The surface this binder covered was a patch on a phage protein, where strands carrying valines and phenylalanines lay beside asparagines in loops and lysines on a helix. Everything I will describe, structures and outcomes alike, was predicted by computer and has not been tested at the bench.

The target sequence was: MAELKNTITSVESTVKVTSKIKESTNLEGTVDIEKDGMKQTVLTISCNLTQNTVANVQTYPTNPNNMQLFFDNQEAAEAEVEKFRKIAKEKGKGLNCFVF

The starting design, a helical minibinder of 94 residues, was: SDMARAFLEGEAAARTEEDRLDFAEFVTRMLRRNFGASEANRRLIDELDRRLRRAIREGDEDLRRIIAEGLADELEPNPDVPEAELAAFVEAVN

Here is the predicted structure of the unmutated complex.
Amino acid sequence: MAELKNTITSVESTVKVTSKIKESTNLEGTVDIEKDGMKQTVLTISCNLTQNTVANVQTYPTNPNNMQLFFDNQEAAEAEVEKFRKIAKEKGKGLNCFVF
Amino acid sequence: SDMARAFLEGEAAARTEEDRLDFAEFVTRMLRRNFGASEANRRLIDELDRRLRRAIREGDEDLRRIIAEGLADELEPNPDVPEAELAAFVEAVN
């Protein structure tokens, strides 16, 4: 009685399927100043961190009508921006992203 | 290119020794990503990193020359990095 042979011939292929992942994180913040019981946002801060690149911390005045409040407290407001920058720099290290 | 402009802005913003060291660390990480697939290349990159840090401690502002000299000897690119990204980085540091 003859035995049936099952043969599976492998097919050689040059197909190469690849993918890549580019990680990104968006950081947003505000600087608020409270004077005489009233709290006002004077700056918006943002930084878009993308893997393997350079990013810049940007600030924008939130309301032109409170620019004087910002200028009157500029040193403290800029100190808060520097705290944000330090956080952005630290997160950038994990993404290989230089933040300035 | 966008990367070349960003490198110039980042380098110009790095005024303190600490900030310049942070920038050099980033450059070194990019070098390891782009050219660090082989042990031989990693050793060359480590030597370049030491030269950059020494130059920064000594106040030498010509870091681009140091980087360009390290790259002149044809570091073999990492094949897993897209060719366009390699080219943009090389342009940015030259």
């Amino acid at each position: 009685m003859a035995e049936l042979k099952n043969t599976i011939t492998s097919v050689e292929s040059t197909v190469k399927v690849t993918s890549k992942i580019k990680e990104s994180t968006n950081l947003e913040g505000t600087v608020d100043i409270e004077k005489d019981g009233m709290k006002q946002t004077v700056l918006t801060i943002s930084c878009n961190l993308t893997q393997n690149t350079v990013a810049n911390v940007q600030t924008y005045p939130t309301n032109p009508n409170n620019m004087q409040l910002f200028f009157d407290n500029q040193e403290a407001a800029e100190a808060e921006v520097e705290k944000f920058r330090k956080i952005a720099k630290e997160k950038g290290k994990g993404l290989n992203c230089f933040v300035f | 290119s966008d990367m070349a402009r960003a490198f110039l802005e980042g380098e110009a913003a790095a005024r303190t020794e600490e900030d310049r060291l942070d920038f050099a660390e980033f450059v070194t990480r990019m070098l390891r990503r782009n050219f660090g697939a082989s042990e031989a290349n990693r050793r060359l990159i480590d030597e370049l990193d030491r030269r950059l840090r020494r130059a920064i401690r000594e106040g030498d502002e010509d870091l681009r020359r140091i980087i360009a000299e390290g790259l002149a000897d044809e570091l073999e690119p990492n094949p897993d990095v897209p060719e366009a990204e390699l080219a943009a980085f090389v342009e940015a540091v030259n």

At the outset, the binder's first helix laid A6 against target V54, and E9 and A13 against target F100. Its second helix ran from target K89, across F98, to N96 and N52. Each mutant carried one substitution in the binder and was compared with the best design so far, which I will call the template.

Benchmarked against the template, the F26L mutant ranked lower for predicted binding. Binder F26, in the second helix, had rested on target T53, V54, N96 and F98. With leucine, the binder could not be placed reliably. Leucine is hydrophobic too, so the site probably needed the breadth of a flat aromatic ring.

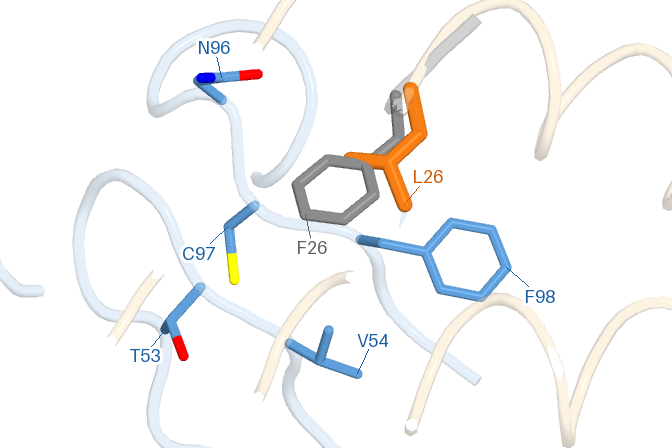
F26L, laid onto the earlier pose, with the old side chain gray, the new one orange, and target T53, V54, N96, C97 and F98 blue. Only one of the repeated predictions is pictured each time, with dashes for its possible hydrogen bonds; the description keeps to bonds found in a majority of the models.

Swapping in F23L gave a weaker binder in the prediction. F23, one turn earlier on that helix, had packed against target F98, and the leucine mutant had no dependable docking arrangement. A smaller, branched side chain may have been a poor substitute for one ring meeting another.

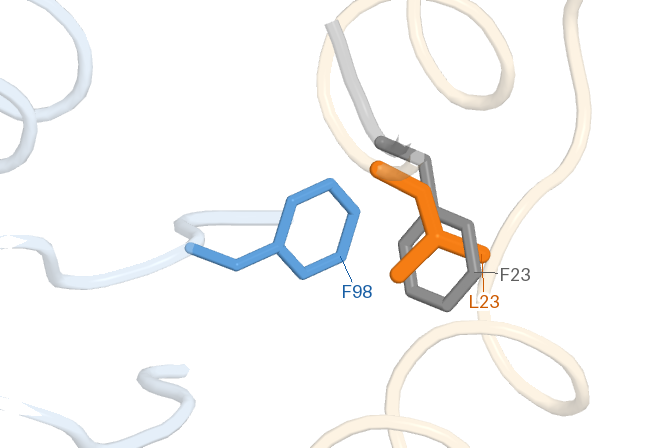
F23L beside target F98.

The D19S mutant was expected to bind less tightly than the template. Binder D19 had formed a salt bridge with target K89, and with serine the modelled complex became uncertain. Serine is polar, but perhaps too short to reach the lysine.

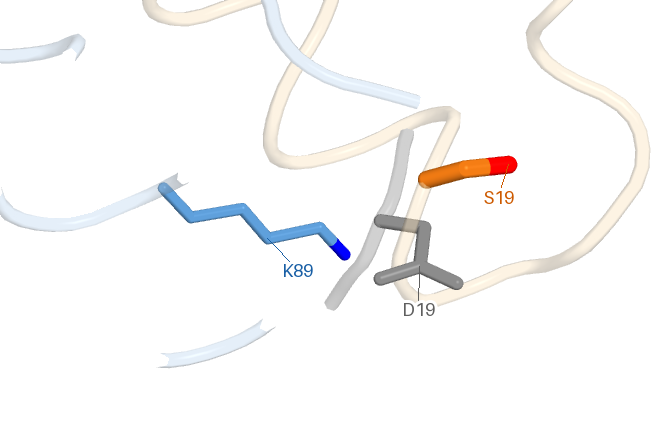
D19S beside target K89.

For F26S, the predicted outcome was a loss of affinity. A small hydroxyl-bearing side chain replaced the ring that had covered target T53, V54, N96 and F98, and no trustworthy pose emerged. As with leucine, lost packing surface was the likely cause.

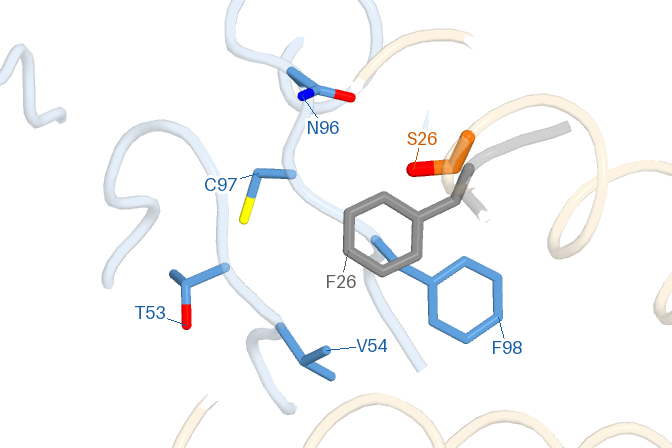
F26S, laid onto the earlier pose, with target T53, V54, N96, C97 and F98.

Under A13I, computed affinity went down. Binder A13, in the first helix, had sat against target F100, whereas the isoleucine mutant found no convincing fit. A bulky, branched side chain may have crowded a spot where a methyl group let the helix come close.

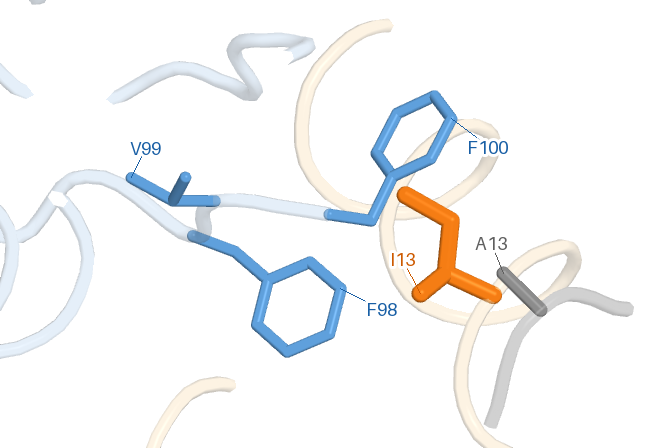
A13I, laid onto the earlier pose, with target F98, V99 and F100.

The predicted effect of D46E was stronger binding. Position 46 lay in the third helix, and neither acid made steady contact with the target. Elsewhere, binder A14 came to rest on target F98 and binder D22 gained a salt bridge to target K89, while binder R33 left target N52. Glutamate generally suits helices better than aspartate, so the effect may have come through the binder's own fold. This mutant became the template.

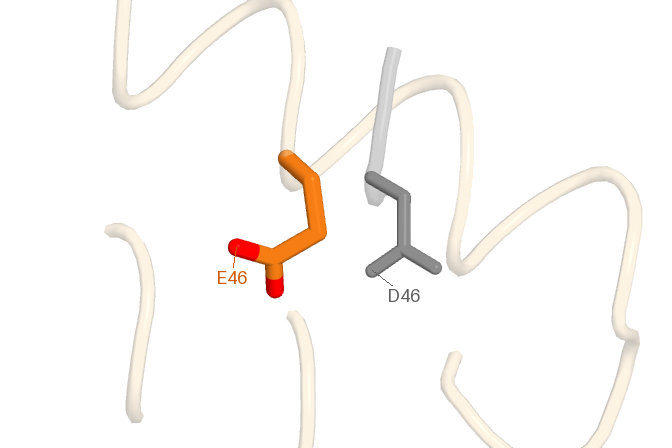
D46E, with no target residue near enough to draw.

Set against that template, D19E ranked lower for predicted binding. The aspartate had paired with target K89, but with glutamate the binder's position was left in doubt. The charge was unchanged, so I suspect that length mattered, with serine too short and glutamate too long.

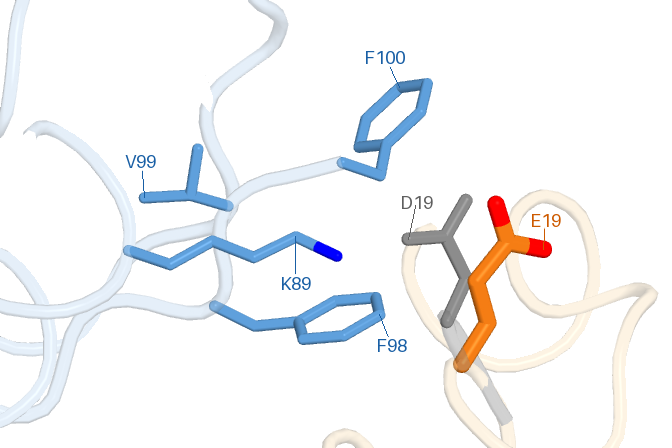
D19E with target K89, F98, V99 and F100.

With D22F swapped in, the binder was predicted to be much weaker. D22, in the second helix, had both bridged to target K89 and packed on target F98. The phenylalanine mutant yielded no reliable complex. A ring cannot make that salt bridge, and it probably put too much bulk beside the target's lysines.

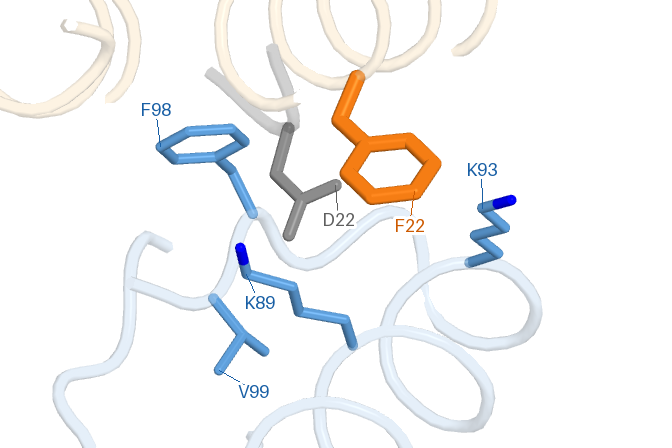
D22F with target K89, K93, F98 and V99.

The F26Q mutant was expected to bind far less tightly. In this template F26 lay on target N96 and F98, and glutamine left the docking unresolved. Glutamine has reach, but its polar amide presumably could not replace a broad hydrophobic face.

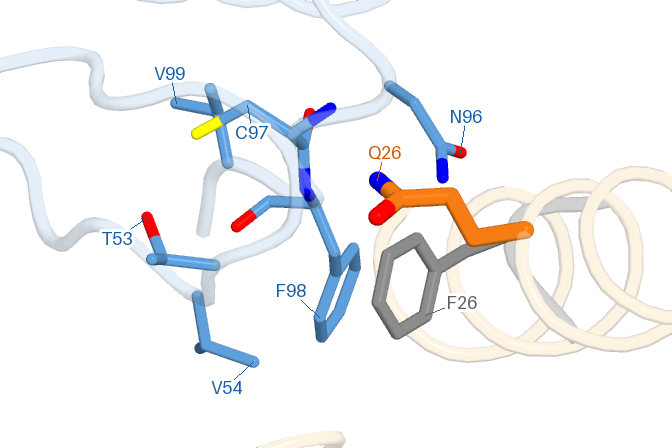
F26Q, laid onto the earlier pose, with target T53, V54 and N96 through V99.

For F26A, the forecast was a large loss of affinity. Only a methyl group remained where the ring had met target N96 and F98, and the binder had no well-defined placement. Alanine is an excellent helix former, which again pointed to the missing ring as the cause.

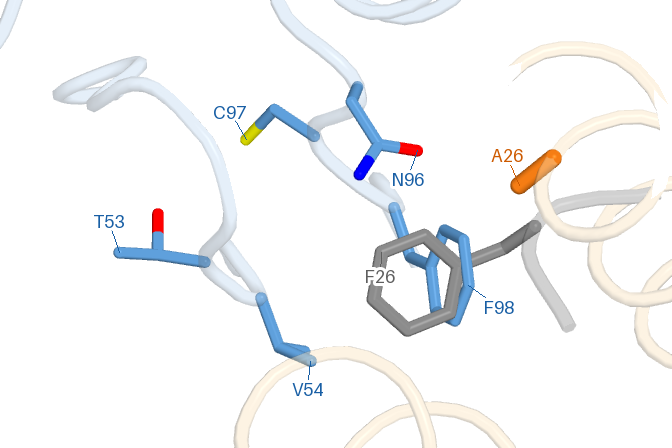
F26A with target T53, V54, N96, C97 and F98.

Under D19N, predicted affinity went up. The salt bridge to target K89 became a hydrogen bond, and the asparagine also packed on target F98. In the first helix, A13 took up contact with F98 as A14 gave it up. Unlike serine or glutamate, asparagine keeps aspartate's size and shape, and a neutral amide may have sat more comfortably against the aromatic ring. Geometry seemed to matter more than charge here, and D19N joined D46E in the template.

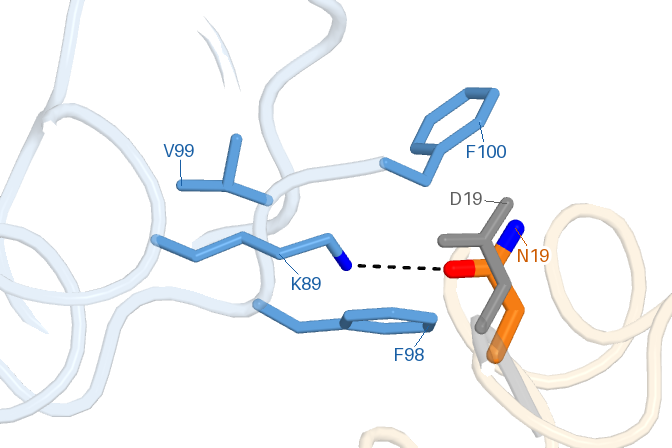
D19N with target K89, F98, V99 and F100.

The expected effect of R29M was much weaker binding. Binder R29, further along the second helix, had lain against target K93 and N96, and the methionine mutant could not be docked with any certainty. Methionine keeps a long, flexible chain but lacks the charged, hydrogen-bonding tip, which probably suited this polar edge of the site.

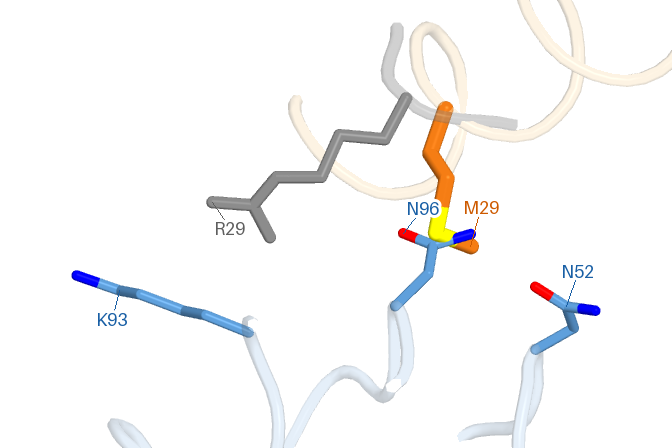
R29M, laid onto the earlier pose, with target N52, K93 and N96.

Compared with the template, G10I ranked lower for predicted binding. Binder G10, in the first helix, had only grazed target V54 and F98. Isoleucine packed on both, but the binder shifted. Binder A14 met target F98, R29 hydrogen-bonded to target N96, and M30 reached target N52. Meanwhile, binder E9 left V54, A13 left F98, and D22 lost its salt bridge to target K89. The added bulk apparently bought local packing at the expense of the overall fit.

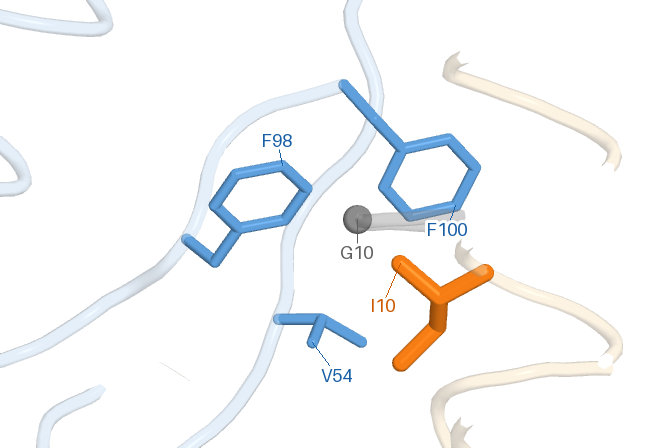
G10I with target V54, F98 and F100, the old binder laid onto the new pose.

Swapping in R33N produced a stronger binder in the prediction. In this template R33, late in the second helix, packed on target N52 and hydrogen-bonded to it, whereas asparagine merely brushed target N52 and N96. The contacts did not explain the gain, though shedding a long, flexible, charged side chain may have helped. R33N was carried forward.

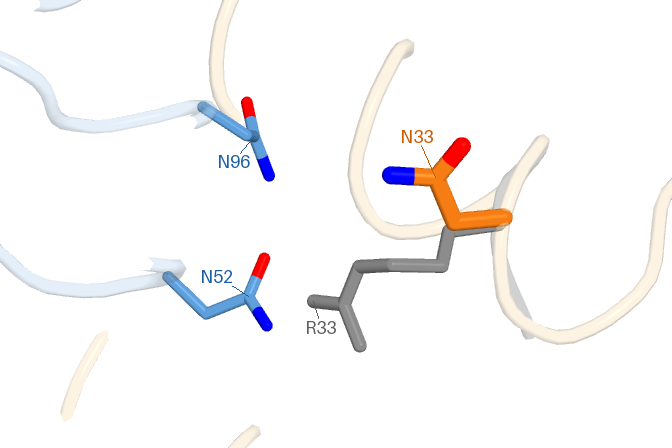
R33N with target N52 and N96.

The D2E mutant was expected to bind about as well as the template. Binder D2, at the start of the first helix, had no lasting target contact, while the longer glutamate formed a salt bridge with target K22. Exposed ion pairs at the rim often contribute little because water competes for both partners. The substitution was not kept.

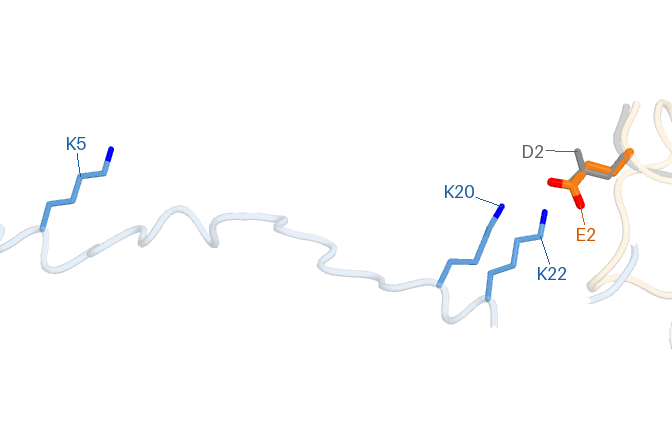
D2E with target K5, K20 and K22.

For R42D, the predicted outcome was essentially no change in affinity. Neither residue at this third-helix position engaged the target steadily, although binder A13 lost its contact with target F98. The charge reversal was presumably too remote to matter, and the template stayed as it was.

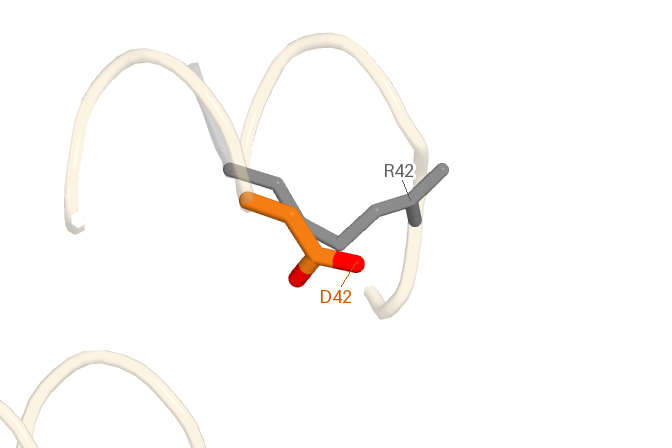
R42D, with no target residue within drawing range.

Under M30T, computed affinity rose. Binder M30, in the second helix, had scarcely touched target N96. Threonine hydrogen-bonded to it, and neighboring binder R29 gained a hydrogen bond to the same residue. A short polar side chain seemed to suit this loop better than a long hydrophobic one. This mutant became the template.

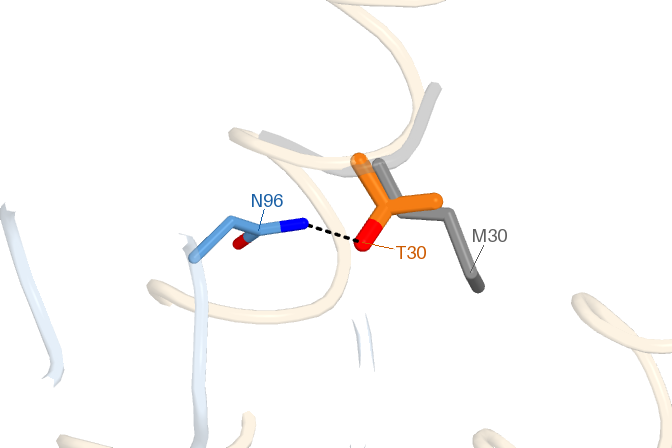
M30T beside target N96.

The predicted effect of E9W was weaker binding. Binder E9, in the first helix, had packed on target V54, and tryptophan covered both V54 and F100. Binder A14 also gained contact with target F98, but R29 lost its hydrogen bond to target N96. The large ring may have nudged the binder enough to disturb that polar contact.

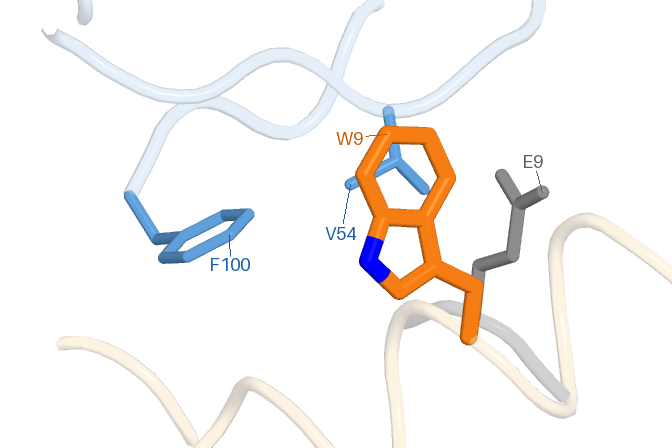
E9W with target V54 and F100.

Benchmarked against the template, F23Y ranked lower for predicted binding. Tyrosine still packed on target F98, as the phenylalanine had, and binder A14 joined it there. Once more, however, binder R29 lost its hydrogen bond to target N96. Together with the leucine result, this suggested a closely fitted position that accepted neither a smaller side chain nor an added hydroxyl.

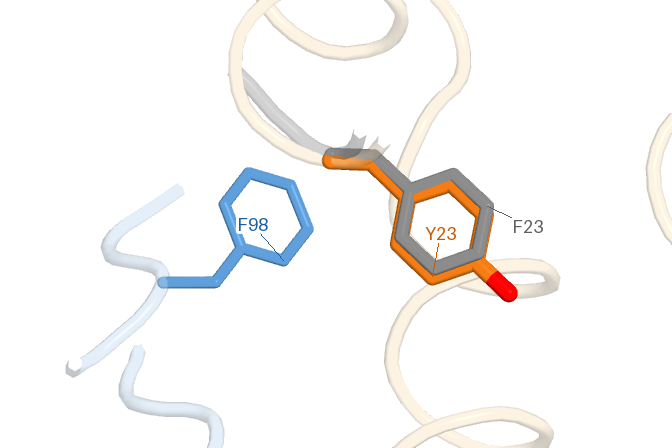
F23Y beside target F98.

The best design overall was therefore D19N+M30T+R33N+D46E. It ranked far above the starting design for predicted binding, and its interface was modelled with confidence.

Its sequence was: SDMARAFLEGEAAARTEENRLDFAEFVTRTLRNNFGASEANRRLIEELDRRLRRAIREGDEDLRRIIAEGLADELEPNPDVPEAELAAFVEAVN

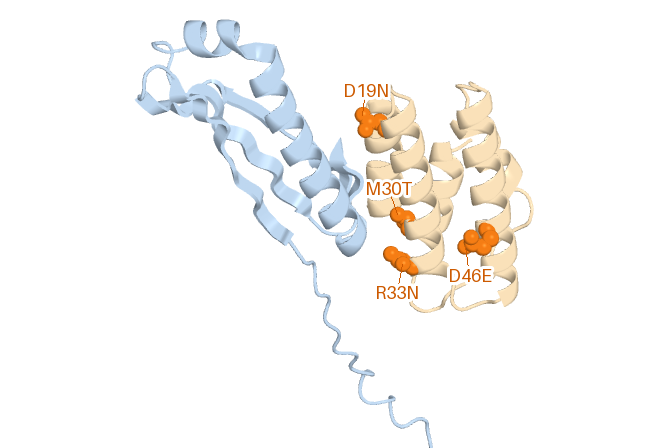
The whole final complex, with the target pale blue, the binder pale orange, and side chains that differ from the start shown as orange spheres.

So what did this target want from a binder? The predictions favored an aromatic center on the second helix, with phenylalanine at binder positions 23 and 26 against target F98. In the final design F26 also spread over target N52, T53, V54, N96 and C97, and every replacement tried for either ring fared worse.

On both sides of that center, the predictions favored polar residues of the proper length. Target K89 was best served by asparagine at binder position 19 and aspartate at 22, and target N96 by hydrogen bonds from arginine at 29 and threonine at 30. Asparagine at 33 and glutamate at 46 also helped, for less evident reasons.

The changes to avoid, by these predictions, were hydrophobic replacements at binder positions 22 and 29, a shorter or longer side chain at 19, and extra bulk at 9, 10 and 13, where the first helix lay close to target V54, F98 and F100. Added contacts were no guarantee of better predicted binding, and the designs that did best kept the rings seated with their polar neighbors engaged.